# Shaping a nanobody interface with a Ner DNA-binding domain

Target, a Ner winged helix-turn-helix DNA-binding domain-containing protein from Acetobacteraceae: MSESSNPRQPSRKLTEHEAVIIINRIKGREFQNRIAADFDVNPGRISDIKMGRLYPHLPRPPHWTWPKKTD

Starting nanobody (VHH): EVQLLESGGGEVQPGGSLRLSCAASGFTVSTADMSWYRQAPGKQREWVSTIFSDGDTHYAESVKGRFTISRDNAKNTLYLQMSSLRAEDTAVYYCARFTFIRRGGGPYRISIVWGQGTLVTVKP

Folding the sequences together gives this model.
Amino acid sequence: MSESSNPRQPSRKLTEHEAVIIINRIKGREFQNRIAADFDVNPGRISDIKMGRLYPHLPRPPHWTWPKKTD
Amino acid sequence: EVQLLESGGGEVQPGGSLRLSCAASGFTVSTADMSWYRQAPGKQREWVSTIFSDGDTHYAESVKGRFTISRDNAKNTLYLQMSSLRAEDTAVYYCARFTFIRRGGGPYRISIVWGQGTLVTVKP
């Protein structure tokens, strides 16, 4: 019996517009845990946005697995 | 005082084009993050497009390839160029400016200023 845990808690749902904002902040190389704190969500939700698990139709930079340097 | 004034709506045939304008006052468009939303009768307001202050643009899947967001910093005006219009594009279109404000040490909130809207009707 798992009465001492809440395996599913109500989570704040990120809107499509908020997801676009989050994508933009990750493009600006902000730390994902800071973004999660600012939006009051678990950091895993930010990773879900980055990796396309949430809102997969939104465009994302093709090089997100390895950020490119400008020098 | 921040104000947003949309114009350019009207009736158009399917496949037609329109350009919506949003004249801004009380702030500089080039330093703001701005969006277009739309609301069809009986439906929730739907995000359409965003231009960030650095010039990055984003589109909802339903309009990508047909709509283009832009701005004219000299005229302090936001635009939405719509083409290949369809009946489902019929809605009141809203210009919006959004900012992030933090209150009381908790998570910050998105603060949105809306225009009054401009009606686009795509005839069946």

The site is largely helical. Binder S35, Y37 and T50 hydrogen-bond to target H17, aromatic side chains cover target V20 and I21, and the binder's CDR3 loop reaches target D38 and D40. Numbering is sequential along each chain and follows no antibody scheme.

All structures are computed, and every statement about binding is a prediction from a modeled interface, not a measurement. Each round makes one or more swaps in the incumbent, the best binder so far, and is compared with it.

## CDR2 and the helix around target V20

Round 1. What does F52H+R102N do? Binder F52 rests on target V20, I21 and N24, while R102 in CDR3 forms a salt bridge with target D38, close to the like-charged target R34.

Result: Predicted affinity decreases, and the starting design stays. No reliable pose emerges. A polar histidine may suit the hydrophobic patch less well, but either swap could be responsible.

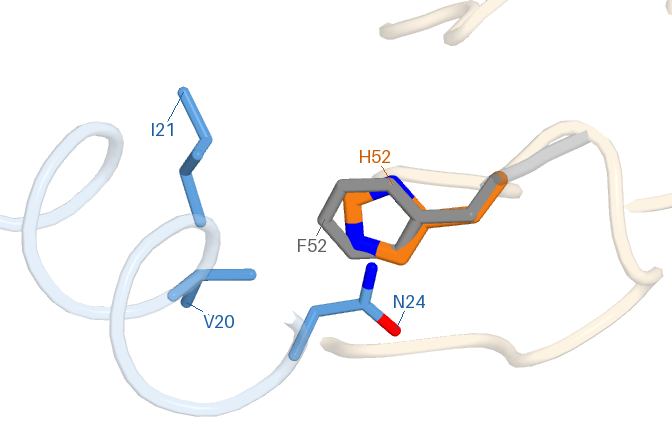
F52H is laid onto the earlier pose near target V20, I21 and N24, with the old side chain gray, the new one orange and target residues blue. Dashes in these pictures mark polar contacts in a single prediction; the text goes by what most predictions agree on, which may be fewer bonds.

Round 2. How does H58D+Y59L fare? In CDR2, binder H58 lies against target V20, and binder Y59 only grazes target L58.

Result: The pair is predicted to weaken binding and is dropped. The variant cannot be placed with confidence, so a penalty for putting charge beside a valine is only a possibility.

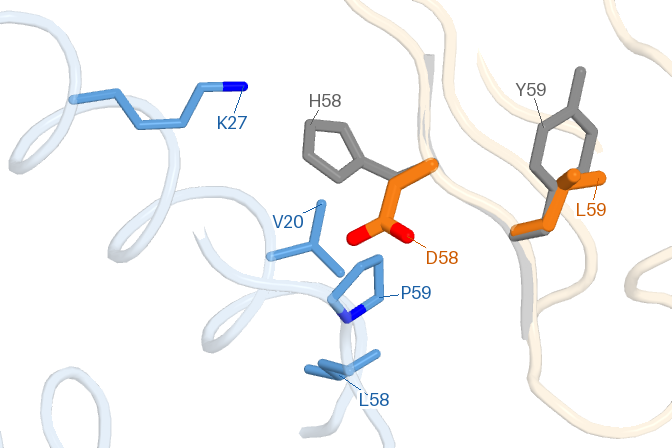
H58D+Y59L is overlaid on the earlier pose beside target V20, K27, L58 and P59.

Round 3. What about H58F, which replaces the same histidine on target V20 with phenylalanine?

Result: Predicted affinity increases greatly, and H58F joins the incumbent. The new ring touches target I23 and P59 as well as V20, probably filling a nonpolar patch more completely. Binder framework residues E61 and K64 gain hydrogen bonds to target E16 and H57 respectively, while binder Y108 loses its backbone hydrogen bond with target D38.

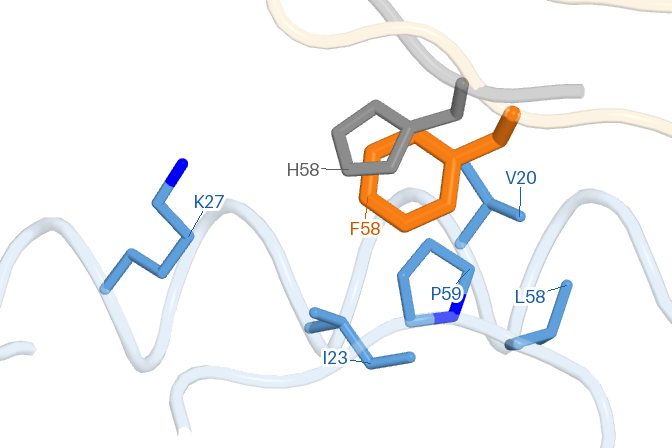
H58F is shown among target V20, I23, K27, L58 and P59.

Round 4. What follows from F52Y, which adds a hydroxyl to the ring covering target V20, I21 and N24?

Result: The variant is predicted to bind far more weakly, so F52 stays. There is no trustworthy pose to inspect, but the site may lack room or a polar partner for the hydroxyl.

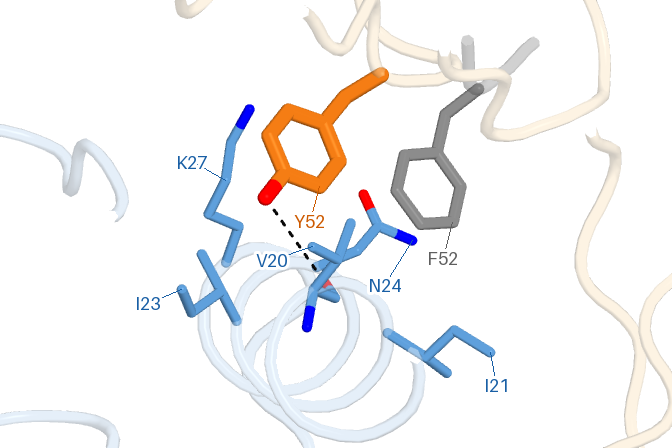
F52Y appears with target V20, I21, I23, N24 and K27.

## CDR3 and the edge near target D38

Round 5. How does Y108H compare? Binder Y108 leans on target D38.

Result: The swap is predicted to be neutral and is not kept. H108 stays against target D38 and hydrogen-bonds to it through both backbone and side chain. Such bonds may gain little because they replace bonds to water.

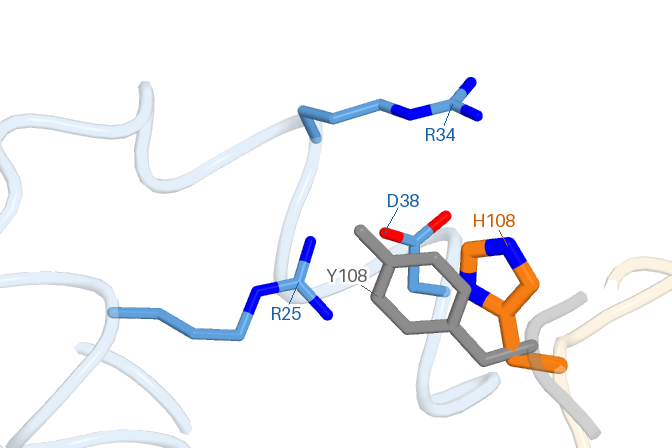
Y108H is shown near target R25, R34 and D38, with the old binder laid onto the new pose.

Round 6. What does G106Y do at a CDR3 glycine that has no lasting contact with the target?

Result: Predicted affinity is about the same, and G106 remains. The tyrosine finds no steady partner either, which suggests that it faces solvent.

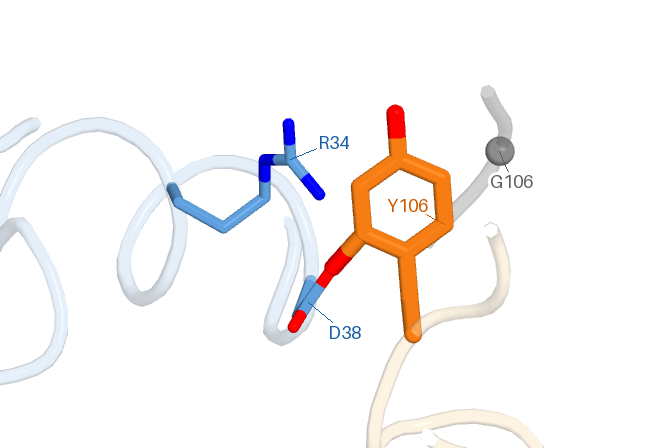
G106Y is shown with target R34 and D38, the old binder superimposed on the new pose.

Round 7. What is the effect of F98Y, where the binder's ring sits against target H17 and I21?

Result: The change is predicted to be neutral, so F98 stays. Y98 keeps target H17 but loses I21. This position apparently accommodates a hydroxyl more easily than binder position 52.

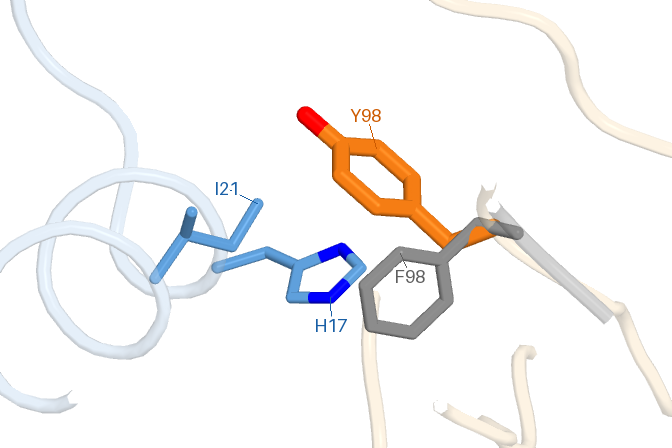
F98Y is drawn beside target H17 and I21.

## Across the site, from target P59 to D38

Round 8. What happens with F58L+Y108F? Binder F58 spans target V20, I23 and P59, and binder Y108 touches target D38.

Result: The pair is expected to reduce affinity sharply and is discarded. The leucine reaches only target P59, while binder F108 contacts target D38 and F39 and regains the backbone bond. The pose shifts: binder W47 and T50 lose their contacts with target H17, and binder D56 loses its salt bridge to target K27. Removing the ring at 58 is a plausible cause, though it is not tested alone.

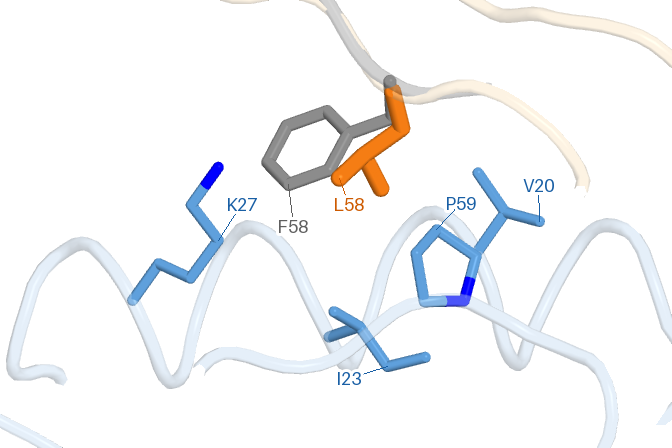
F58L is shown with target V20, I23, K27 and P59, the old binder laid onto the new pose.

Round 9. How does R102T fare? Binder R102 pairs with target D38 but also lies near the positive target residues R25 and R34.

Result: Little change in affinity is predicted, and R102 is retained. T102 rests on target D38, binder F100 gains target R25, and binder Y108 hydrogen-bonds to target E18 and the D38 backbone. These gains and reduced repulsion may offset the lost salt bridge.

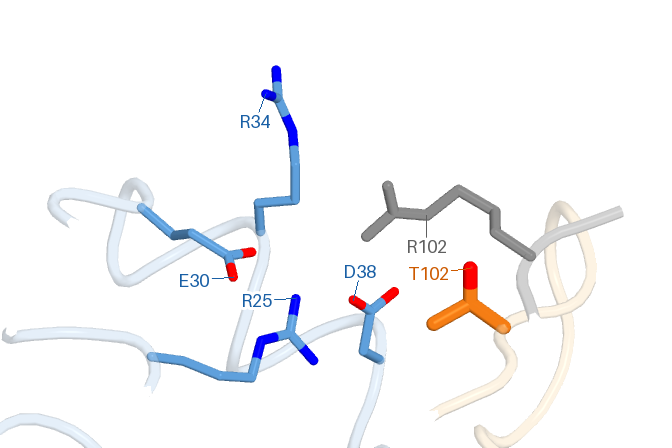
R102T appears among target R25, E30, R34 and D38.

Round 10. What comes of F100L+Y108L? The two CDR3 rings touch target I21 and D38 respectively.

Result: The pair is predicted to strengthen binding, and both swaps enter the incumbent. The leucines keep those contacts, and L108 restores the backbone hydrogen bond with target D38. Binder P107 now meets target D40, and binder I110 meets target I21. Smaller side chains may let the loop settle closer, though neither swap can be credited alone.

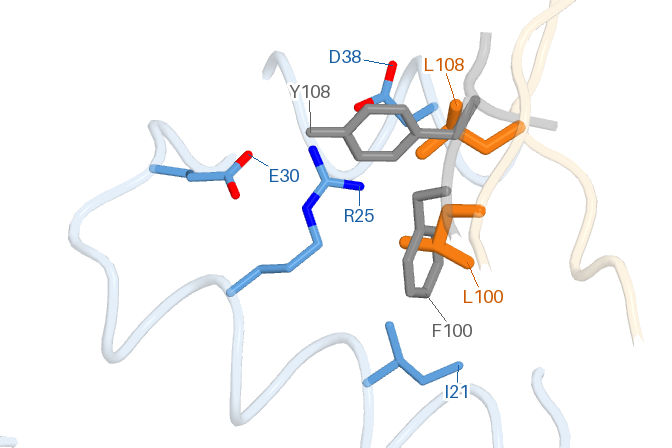
F100L+Y108L is shown with target I21, R25, E30 and D38.

## The surface from target H17 to K27

Round 11. What does F52I+F58N do? Binder F52 covers target V20, I21 and N24, and binder F58 covers target V20, I23 and P59.

Result: The combination is predicted to be strongly deleterious, and both rings stay. I52 merely brushes target V20 and N24, N58 keeps only target V20, and binder T50 loses its contact with that valine. The smaller replacements probably leave the hydrophobic surface poorly covered.

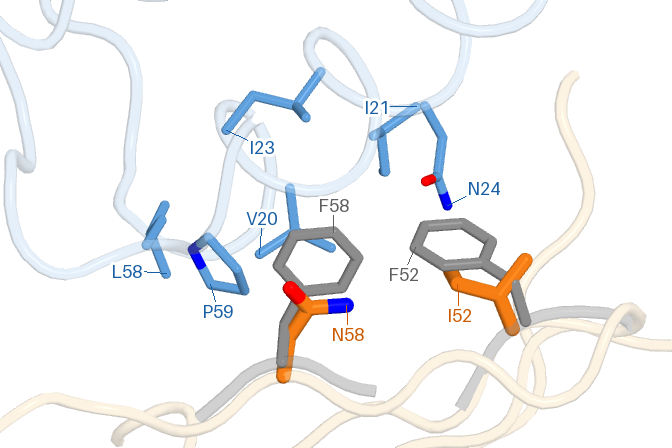
F52I+F58N is drawn against target V20, I21, I23, N24 and P59.

Round 12. How does L100I compare, exchanging the leucine on target I21 for its isomer?

Result: Predicted affinity decreases, so L100 stays. I100 scarcely reaches target I21, and binder I110 loses it too. Branching nearer the backbone seems to fit this spot less well.

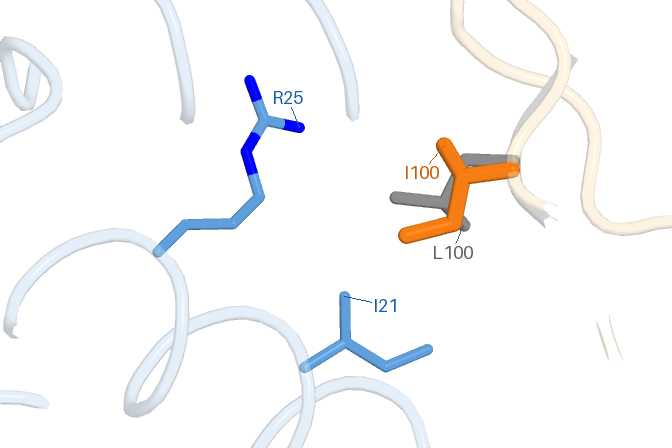
L100I is shown beside target I21 and R25.

Round 13. And L100Y, which replaces that same leucine on target I21 with tyrosine?

Result: The swap is expected to reduce affinity and is set aside. Y100 still lies on target I21, so the contacts do not explain the difference.

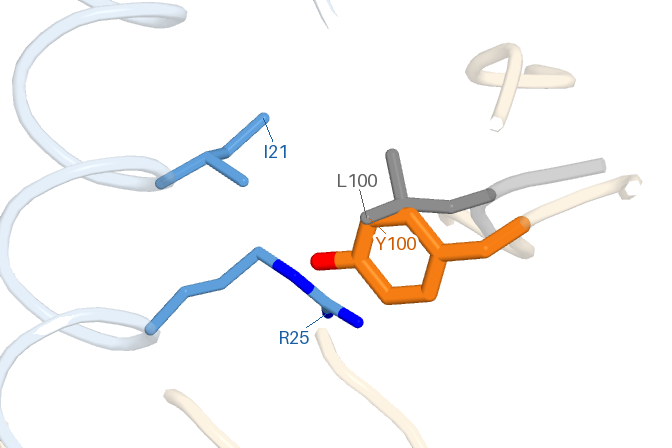
L100Y is shown beside target I21 and R25.

Round 14. What follows from F98L+P107A? Binder F98 touches target H17 and I21, and binder P107 touches target D40.

Result: This variant is predicted to bind more weakly, and the incumbent stands. L98 keeps only target H17, and A107 has no steady contact. Binder T50 also loses target V20, and binder L108 loses its backbone bond to target D38. Less packing or a looser loop without proline could be the cause.

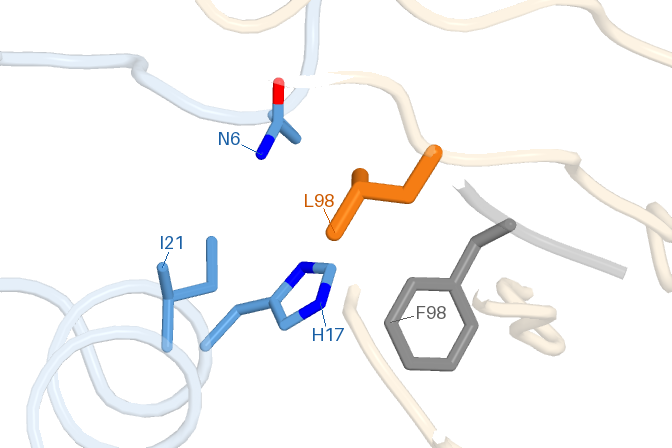
F98L appears with target N6, H17 and I21.

Round 15. What does I112F do at a CDR3 position with no lasting target contact?

Result: The swap is predicted to be beneficial and joins the incumbent. F112 reaches target H17, and its longer, flat side chain probably helps enclose the histidine ring.

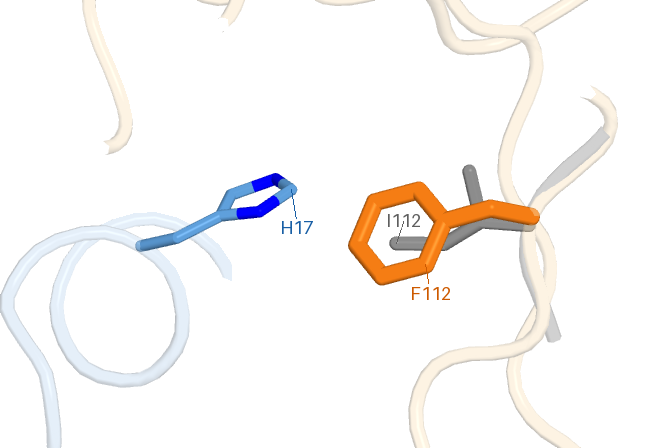
I112F is drawn next to target H17.

Round 16. How does A32S+D56G fare? Binder A32 in CDR1 has no steady contact, while D56 in CDR2 forms a salt bridge with target K27.

Result: The pair is predicted to be neutral and is not carried forward. Neither new residue holds a target contact. The salt bridge appears to contribute little, perhaps because water screens it.

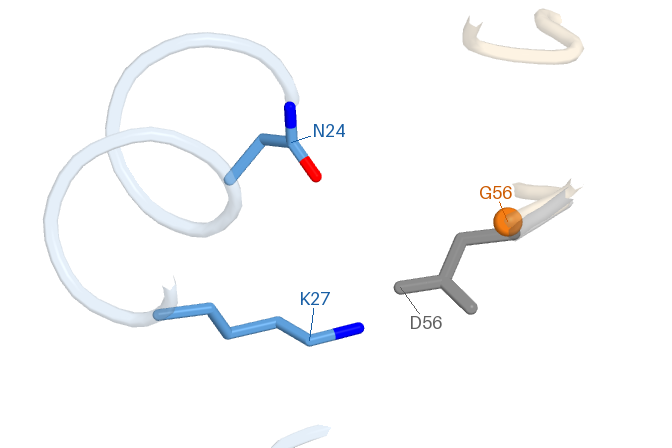
D56G is shown near target N24 and K27.

## The hydrogen bonds to target H17 and D38

Round 17. What happens with T50R+L108W? Binder T50 in CDR2 hydrogen-bonds to target H17 and touches target V20. Binder L108 rests on target D38, with their backbones hydrogen-bonded.

Result: Predicted affinity falls steeply, and neither swap is kept. No dependable pose is found. Arginine may crowd target H17, or tryptophan may displace the loop, but the effects cannot be separated.

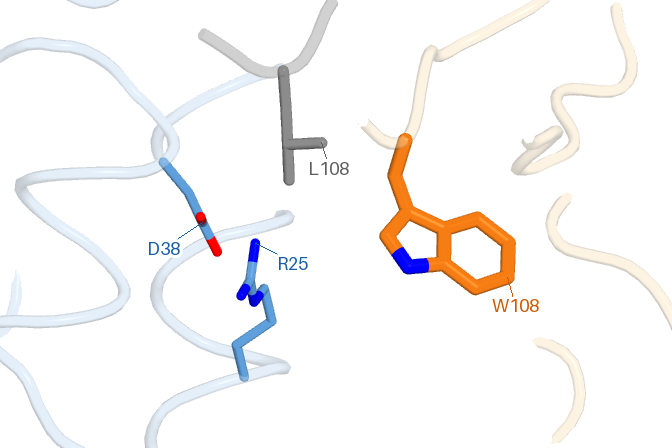
L108W is overlaid on the earlier pose near target R25 and D38.

Round 18. What about L108H alone, at the leucine that touches target D38 and bonds to its backbone?

Result: The swap is predicted to weaken binding, so L108 stays. H108 keeps both interactions, which leaves the loss unexplained by contacts. Histidine matches tyrosine in round 5, but here it is compared with leucine in a changed loop.

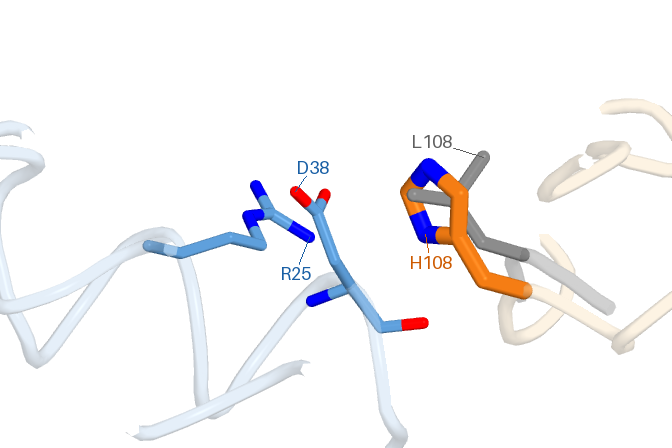
L108H is shown beside target R25 and D38.

## The whole interface

The best design carries H58F+F100L+Y108L+I112F. It is predicted to bind far more tightly than the start, and its interface is modeled with confidence.

Final nanobody: EVQLLESGGGEVQPGGSLRLSCAASGFTVSTADMSWYRQAPGKQREWVSTIFSDGDTFYAESVKGRFTISRDNAKNTLYLQMSSLRAEDTAVYYCARFTLIRRGGGPLRISFVWGQGTLVTVKP

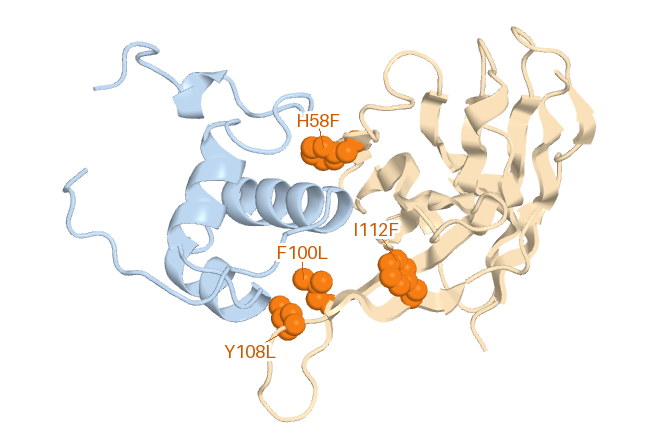
The final complex shows the target in pale blue, the binder in pale orange and the side chains that differ from the start as orange spheres.

The predictions favor a binder that covers target V20, I21, I23 and P59 with well-fitted nonpolar side chains: phenylalanine at binder positions 52 and 58, and leucine at 100. They also favor enclosing target H17, with hydrogen bonds from binder S35, Y37 and T50 and rings at 47, 98 and 112, although positions 35, 37 and 47 are never varied. At target D38, the preferred arrangement is binder L108 with its backbone hydrogen bond, next to P107.

The salt bridges from binder 56 and 102 appear replaceable, and extra polar contacts do not by themselves raise predicted affinity. The predictions argue against tyrosine at 52, isoleucine or tyrosine at 100, and histidine in place of leucine at 108. On the less direct evidence of paired swaps, they also discourage smaller or more polar residues at 52 and 58, trimming 98 and 107 together, and enlarging 50 and 108 together.